# Fitting a nanobody to the UPF0235 protein CFH03_01348

A binder at this site on CFH03_01348, a UPF0235 protein from unclassified Alphaproteobacteria, has to reconcile different kinds of chemistry. Hydrocarbon side chains from a strand and a helix lie among charged groups, hydroxyls and backbone amides. Covering the hydrocarbon releases water, but covering a polar group costs energy unless the binder gives it a new partner.

All structures and outcomes here came from computation, and none from experiment.

Target sequence: MADSSPFSKAPGGTFLNLRLTPKASENRIGPVVTDADGEAVLKVAVTAPPEDGKANKAMIKLLAQSWRLPKIALSVKKGATGQRKTLLIDAPVAELLKRVDKNS

Starting nanobody: QVQLAESGGGLVQPGGSLRLSCSASGGTSRILAMGWYRQAPGKQRELVASIGMGSSAKTNYADSVKGRFTISRDNVEKRVYLEMNNLKPEDTAVYYCNAATLTRLYWGQGTQVTVSS

A model of the two together, with the target as the first chain:
Amino acid sequence: MADSSPFSKAPGGTFLNLRLTPKASENRIGPVVTDADGEAVLKVAVTAPPEDGKANKAMIKLLAQSWRLPKIALSVKKGATGQRKTLLIDAPVAELLKRVDKNS
Amino acid sequence: QVQLAESGGGLVQPGGSLRLSCSASGGTSRILAMGWYRQAPGKQRELVASIGMGSSAKTNYADSVKGRFTISRDNVEKRVYLEMNNLKPEDTAVYYCNAATLTRLYWGQGTQVTVSS
Repeated sequence: MADSSPFSKAPGGTFLNLRLTPKASENRIGPVVTDADGEAVLKVAVTAPPEDGKANKAMIKLLAQSWRLPKIALSVKKGATGQRKTLLIDAPVAELLKRVDKNS
Repeated sequence: QVQLAESGGGLVQPGGSLRLSCSASGGTSRILAMGWYRQAPGKQRELVASIGMGSSAKTNYADSVKGRFTISRDNVEKRVYLEMNNLKPEDTAVYYCNAATLTRLYWGQGTQVTVSS
């Protein structure tokens, strides 16, 4: 079985596949898990409710703070209304992975 | 990168027991969870059990194995064990060790478990 990552190179940045859980008891990033389709996704939990884009906004805030990126560097490219999402992150994949691996 | 080594699979009669072991090496300080998945012929790979490798040892089990299987860890050596008791023919599968970080999933080569008369 091949190792896998939810992070991949995108034109001018990084694609990140994730699964967002709204209304969680606490904010949490990770770990990476296998989703139902066999693909690697990063689990993210936020306390914010799903309505009116609130969970998406909380997710972006959490990730930007943790990875020391400006919020405008993160955008939802797919899955705005579902739990499975693809983000585009305006940072080279190698640089982003260093930020994530440092437990920032 | 993280490398996983599994052992302990084999052939056992229904009602029997096996113990799987998995050790992680290479870059292990970033491992957040380890566990076991299994895949039977013609079926999708499914989670069997997982355990947290950080300060918390939170466990999760598939409903089909609760009460029969126990996952445990040695967090210093980055090793996990799966004690499998009261084995049934339905447990026949290749069992894969898994480790997860914030950025990647890592997999072992798999070990065959066969439960048959």

Numbering runs sequentially along each chain rather than following an antibody scheme. Mutations are always in the binder, and each candidate was built from and compared with the parent, the best design up to that point.

## CDR3 along the target's strand

The first candidate carried Leu102Ile + Arg104Pro, both in the binder's third recognition loop, CDR3. Leu102 had rested against the target's Ile29 and Val100, while Arg104 only grazed target residues 3 to 5 and Val32. The pair ranked far worse, and no reliable bound arrangement emerged. Isoleucine branches next to the backbone and proline restricts its rotation, so either could have distorted the loop.

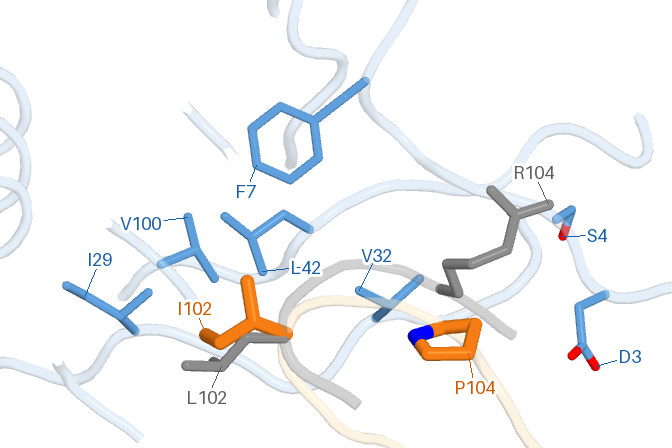
Leu102Ile + Arg104Pro near the target's Ser4, Ile29 and Val100, with old side chains in gray, new ones in orange and target residues in blue. These views use one predicted model apiece and draw its polar contacts as dashes; the text counts only contacts that most of the models share.

Thr101Pro + Leu105Phe changed two CDR3 residues that made backbone hydrogen bonds, Thr101 to the target's Val32 and Leu105 to its Ser4. Leu105 also lay against target residues 32 to 34 and Ala40. This candidate ranked far lower, and its placement on the target was uncertain. Proline has no amide hydrogen to donate and may have disrupted the backbone pairing, though the bulk of phenylalanine could also have been responsible.

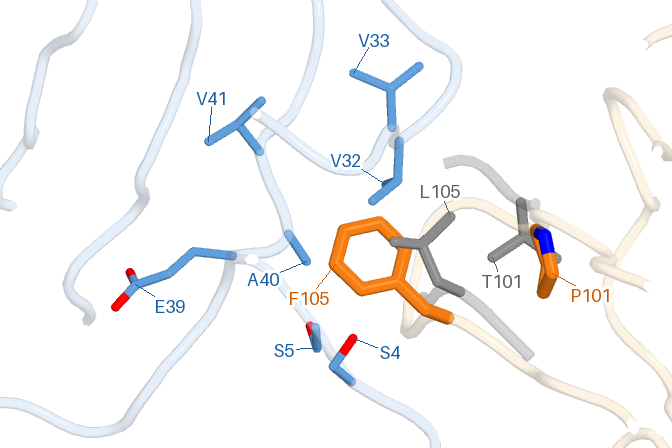
Thr101Pro + Leu105Phe laid onto the parent's pose, beside the target's Ser4, Val32, Val33 and Ala40.

## CDR2 and the strand-helix surface

Gly52Tyr placed an aromatic ring at a CDR2 position that had no lasting target contact. It was computed to be favorable and became the parent. Tyr52 settled against the target's Pro31, a common pairing of rings that plausibly helped. The effects spread further: the binder's Arg104 gained a salt bridge to target Asp3, while its Leu105 and Trp107 lost some contacts.

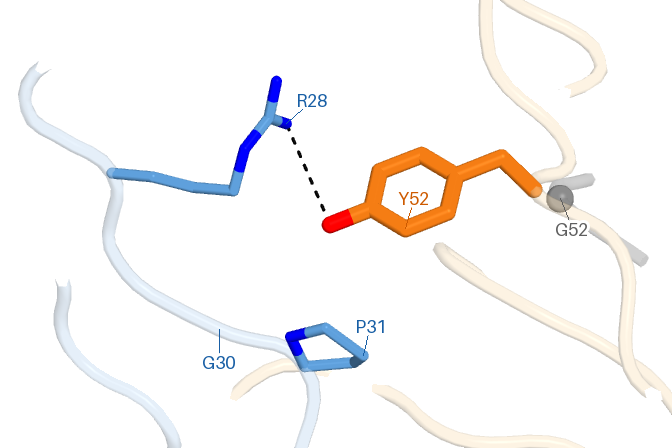
Gly52Tyr beside the target's Arg28, Gly30 and Pro31.

Next came Leu102Phe + Tyr106Thr in CDR3, where Leu102 met the target's Ile29 and Val100 and Tyr106 just brushed its Asp3. The candidate ranked worse. Phe102 reached further, adding the target's Gly30 and Ser104, and Thr106 lay against Asp3. However, a salt bridge from the binder's Arg30 to target Asp101 disappeared, so the extra local contact may have come at the expense of the overall fit.

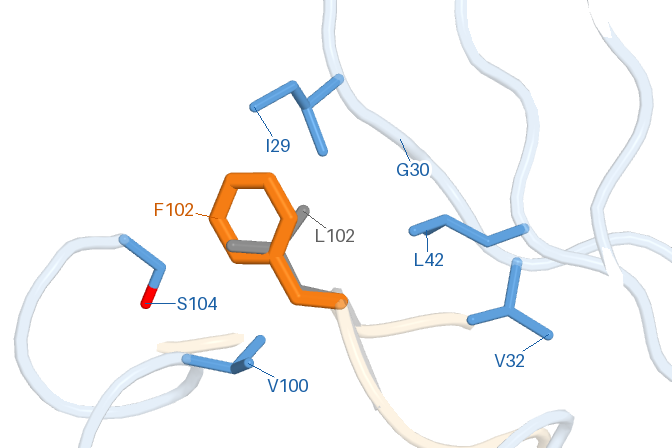
Leu102Phe among the target's Ile29, Gly30, Val100 and Ser104.

Gly54Asp + Thr103Ile involved both loops. Gly54 in CDR2 had no regular partner, whereas Thr103 in CDR3 touched the target's Phe7, Leu97 and Val100 and hydrogen-bonded to its Asp101 and, through the backbone, Ser5. The pair ranked higher and was carried forward. Asp54 formed a salt bridge with the target's Arg28. Ile103 gave up the hydrogen bond to Asp101 but kept the backbone bond and offered more hydrocarbon to its nonpolar neighbors. Either mutation could account for the gain.

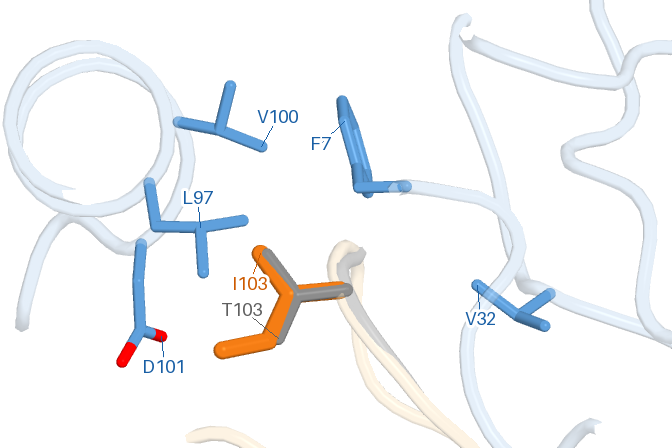
Thr103Ile facing the target's Phe7, Leu97, Val100 and Asp101.

In Ser29Pro + Ile103Glu, the replaced CDR1 serine had only skimmed the target's Asn103, while the isoleucine had sat against its Phe7, Leu97, Val100 and Asp101. The result was computed to be unfavorable. Pro29 found no steady partner, and Glu103 lost Phe7 and Val100 while bringing a negative charge close to Asp101. Repulsion is a likely cause, particularly as the binder's Arg30 also lost its salt bridge to that aspartate.

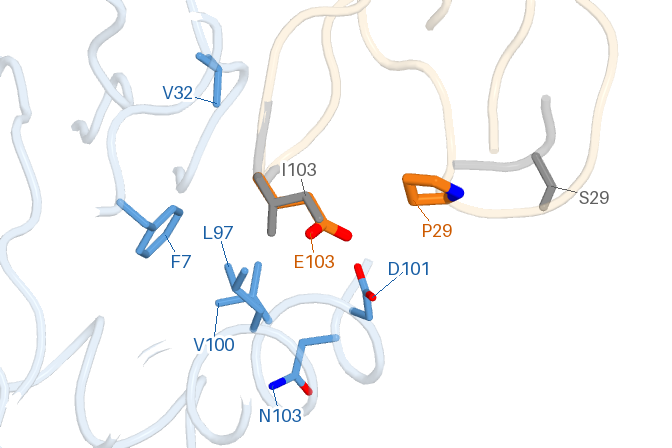
Ser29Pro + Ile103Glu near the target's Leu97, Val100, Asp101 and Asn103.

Leu102Phe + Ile103Ala altered adjacent CDR3 residues, the first touching the target's Ile29 and the second its Phe7 and helix. This candidate ranked far worse and could not be placed with confidence. Phe102 had been compatible with a bound model earlier, which casts suspicion on alanine, probably too short to cover what isoleucine had. The backgrounds differed, though, so this remains an inference.

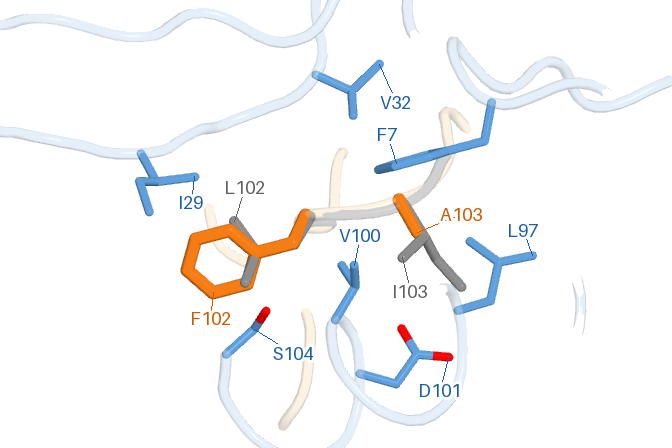
Leu102Phe + Ile103Ala beside the target's Phe7, Ile29, Leu97 and Val100.

Tyr52Phe + Leu105Lys removed the hydroxyl from the ring on target Pro31 and replaced the leucine lying along target Val32, Val33 and Thr34. It ranked far below the parent, with no trustworthy model of the complex. A charge against two valines seems the likelier problem, although the lost hydroxyl was not tested separately.

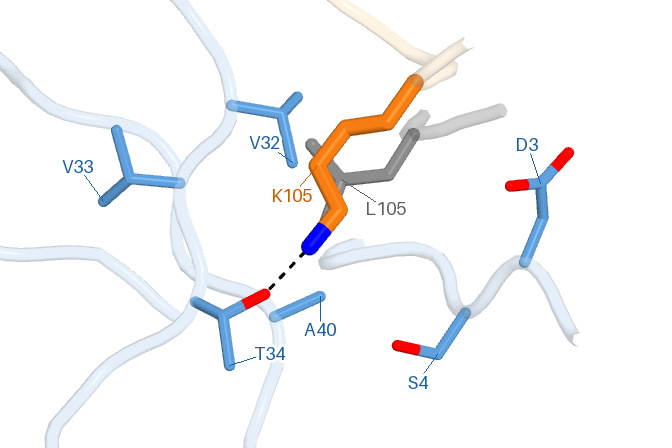
Leu105Lys near the target's Ser4, Val32, Val33 and Thr34.

## CDR1 and the two ends of the target

Ser29Leu + Arg104Gln acted near opposite ends of the target chain. The binder's Ser29 had been at the fringe of target Asn103, and its Arg104 had lain across target Ser4 and Ser5. The combination ranked lower. Leu29 moved against the target's Asp101 while the binder's Arg30 lost its salt bridge there, and Gln104 retained only Ser5. Trading a charged partner for hydrocarbon probably suited that carboxylate poorly.

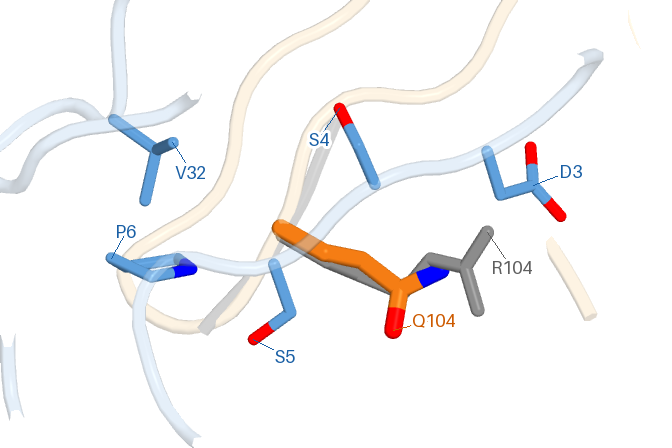
Arg104Gln alongside the target's Asp3, Ser4 and Ser5.

With Arg30Ile + Tyr52Leu, the mutations fell on the CDR1 arginine paired with target Asp101 and the CDR2 ring on target Pro31. These were computed to be unfavorable together. Ile30 touched the target's Ser104 instead, and Leu52 made no consistent contact. The binder's Ser29 picked up a hydrogen bond to Asp101, apparently too little to make up for the losses.

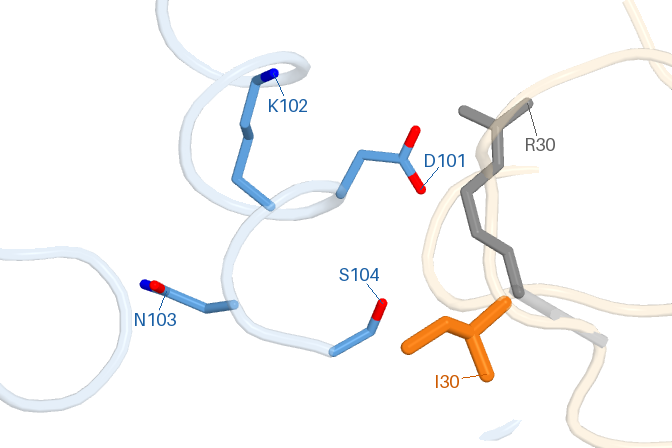
Arg30Ile near the target's Asp101, Asn103 and Ser104.

## CDR3 between the N-terminus and the strand

Ala100Gly + Leu105Val shortened two CDR3 side chains. Ala100 had made only glancing contact with the target's Pro31 and Val32, while Leu105 spanned its Val32, Val33 and Thr34. The candidate ranked better and took over as parent. Gly100 remained marginal, and Val105 kept just Val32 and the backbone bond to target Ser4. Elsewhere, the binder's Leu102 regained target Val100, and its Arg104 and Tyr106 engaged target Asp3. The smaller residues may have let the loop seat differently.

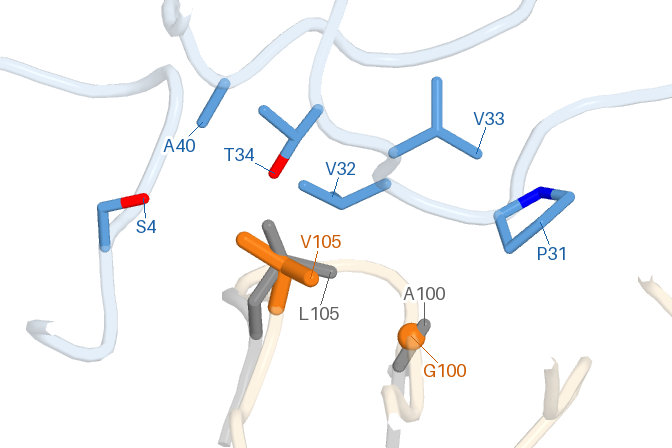
Ala100Gly + Leu105Val beside the target's Pro31, Val32, Val33 and Thr34.

Tyr52Trp + Ile103Phe enlarged two side chains. Tyr52 by then touched the target's Arg28 and Pro31, and Ile103 its Phe7, Leu97 and Val100. The ranking was far worse. Trp52 slipped off Pro31, and Phe103 lost Phe7 while meeting target Asp101. The binder's framework residue Tyr37 also lost a hydrogen bond to the backbone of target Thr34. One or both rings were perhaps too large for their surroundings.

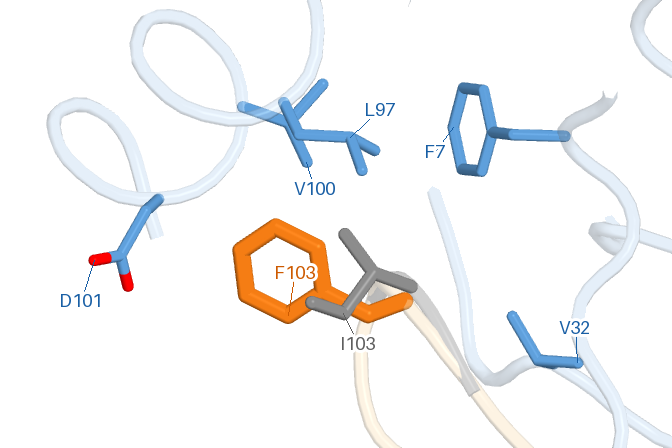
Ile103Phe among the target's Phe7, Leu97, Val100 and Asp101.

Arg104Ser + Val105Leu replaced an arginine that ran along target residues 3 to 5, hydrogen-bonding to the Asp3 backbone, and a valine resting on target Val32. It ranked lower than its parent. Leu105 recovered the target's Val33 and Thr34, but Ser104 hardly reached anything, and the binder's Trp107 lost its backbone hydrogen bond to Asp3. A looser hold on the N-terminal segment may have outweighed the added packing.

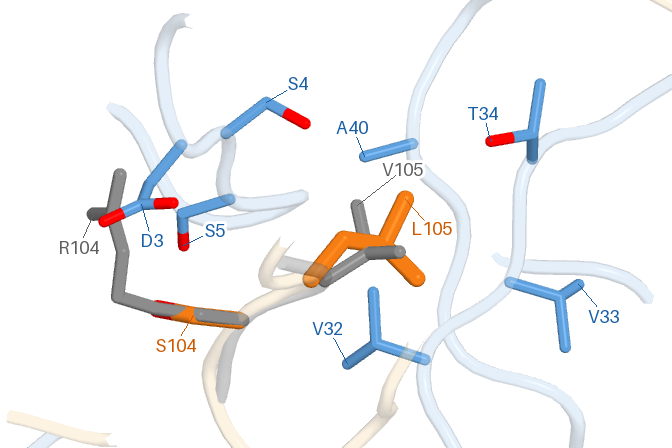
Arg104Ser + Val105Leu near the target's Asp3, Ser4, Val32 and Thr34.

## Around the target's Asp3 and Asp101

Arg30Leu + Arg104Lys exchanged two binder arginines, one bridging to target Asp101 and the other lying along target Asp3, Ser4 and Ser5. The change was computed to be unfavorable. Leu30 had no stable partner, and Lys104 made only faint contact despite keeping the positive charge. Arginine's broad, flat tip may suit that segment better, but the missing salt bridge could explain the result by itself.

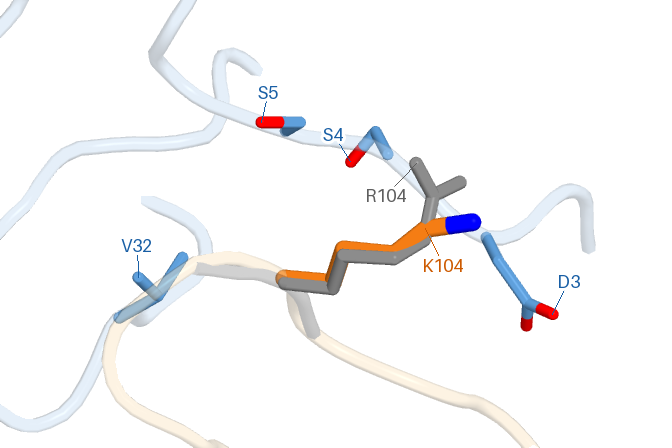
Arg104Lys next to the target's Asp3, Ser4, Ser5 and Val32.

Another candidate, Arg30Tyr + Tyr106Ala, changed the same partner of target Asp101 along with the CDR3 ring resting on target Asp3. It ranked worse. Tyr30 lay against the target's Asn103, Ala106 scarcely reached Asp3, and the binder's Arg104 lost its hydrogen bond there. Contacts thinned at both aspartates, and either loss may have mattered.

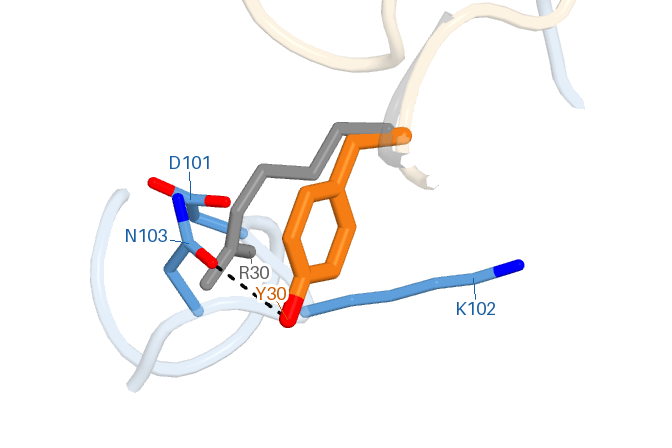
Arg30Tyr near the target's Asp101, Lys102 and Asn103.

## The strand from Arg28 to Thr34

Tyr52Ser + Val105Gln put polar residues in place of the ring on the target's Arg28 and Pro31 and the valine on its Val32. This pair ranked higher and became the parent. Ser52 made no persistent contact, so the ring was dispensable in this setting. Gln105 kept the backbone bond to target Ser4, lay against target Val32 and Val33, and added hydrogen bonds to Ser4 and Thr34, including the Thr34 backbone. Its methylenes could cover the valines while its neutral amide satisfied the polar groups beside them.

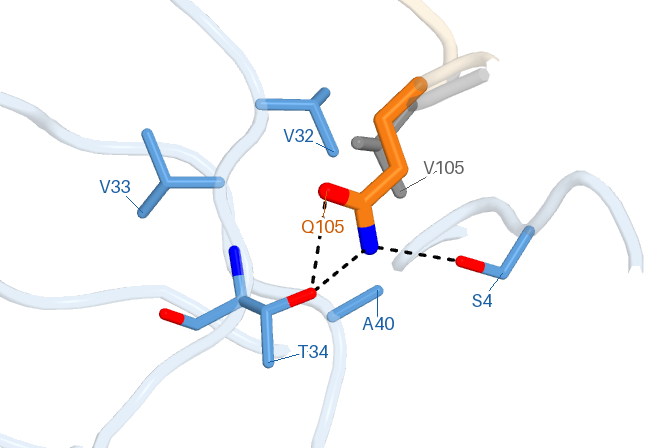
Val105Gln between the target's Ser4, Val32, Val33 and Thr34.

Gln105Leu, made alone, replaced the side chain linking the target's Ser4 and Thr34. It ranked lower. Leu105 covered target residues 32 to 34 and Ala40 and kept the backbone bond, but it could form no side-chain hydrogen bonds. The binder's Tyr37 also lost its hydrogen bond to the Thr34 backbone. This single mutation isolated the advantage of glutamine over leucine, most likely owed to that polar network.

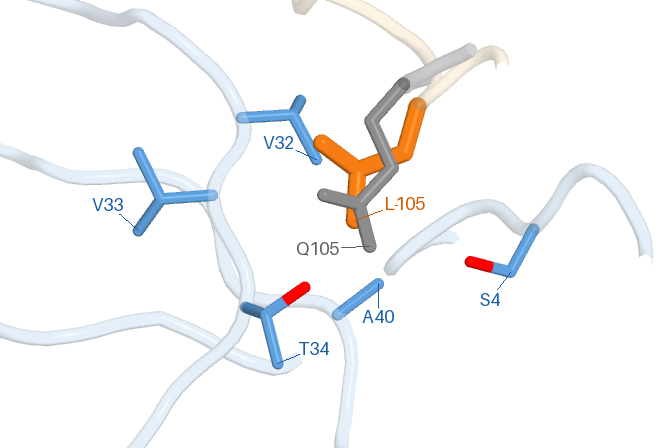
Gln105Leu beside the target's Ser4, Val32, Thr34 and Ala40.

## What the target asks of a binder

The best design was the Tyr52Ser + Val105Gln candidate, which differed from the start by Gly52Ser + Gly54Asp + Ala100Gly + Thr103Ile + Leu105Gln. It ranked far better than the starting nanobody, and its interface was predicted with confidence.

Final nanobody: QVQLAESGGGLVQPGGSLRLSCSASGGTSRILAMGWYRQAPGKQRELVASISMDSSAKTNYADSVKGRFTISRDNVEKRVYLEMNNLKPEDTAVYYCNAGTLIRQYWGQGTQVTVSS

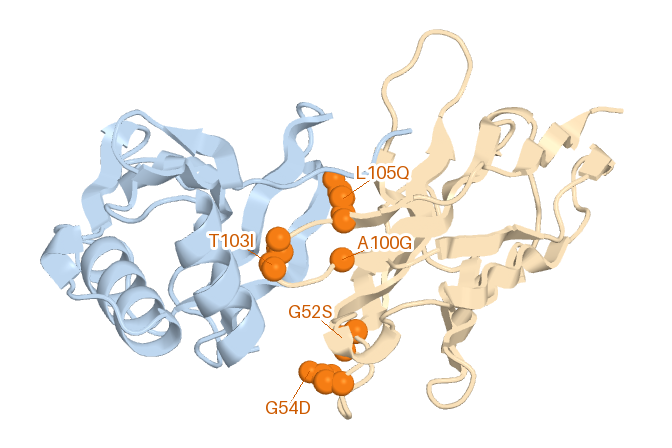
The whole final complex, with the target in pale blue, the binder in pale orange and side chains that differ from the start as orange spheres.

The predictions favor a CDR3 whose backbone hydrogen-bonds to the target's Val32, Ser5 and Ser4 from binder positions 101, 103 and 105. They favor medium-sized aliphatic side chains at its center: Leu102 against target Ile29 and Val100, and Ile103 against target Leu97 and Val100. Position 105 did best with glutamine, which combined packing on the strand with hydrogen bonds to target Ser4 and Thr34.

Around that core, the models favor the binder's Arg30 opposite target Asp101, its Asp54 opposite target Arg28, and its Arg104 and Tyr106 along the target's N-terminal segment. Position 52 needed no ring once glutamine occupied 105.

Most mutations came in pairs, so the cautions are tentative. The predictions argue against proline at binder position 101 or 104, phenylalanine at 102, an acidic, tiny or aromatic residue at 103, lysine or phenylalanine at 105, and giving up the arginine at 30 or 104.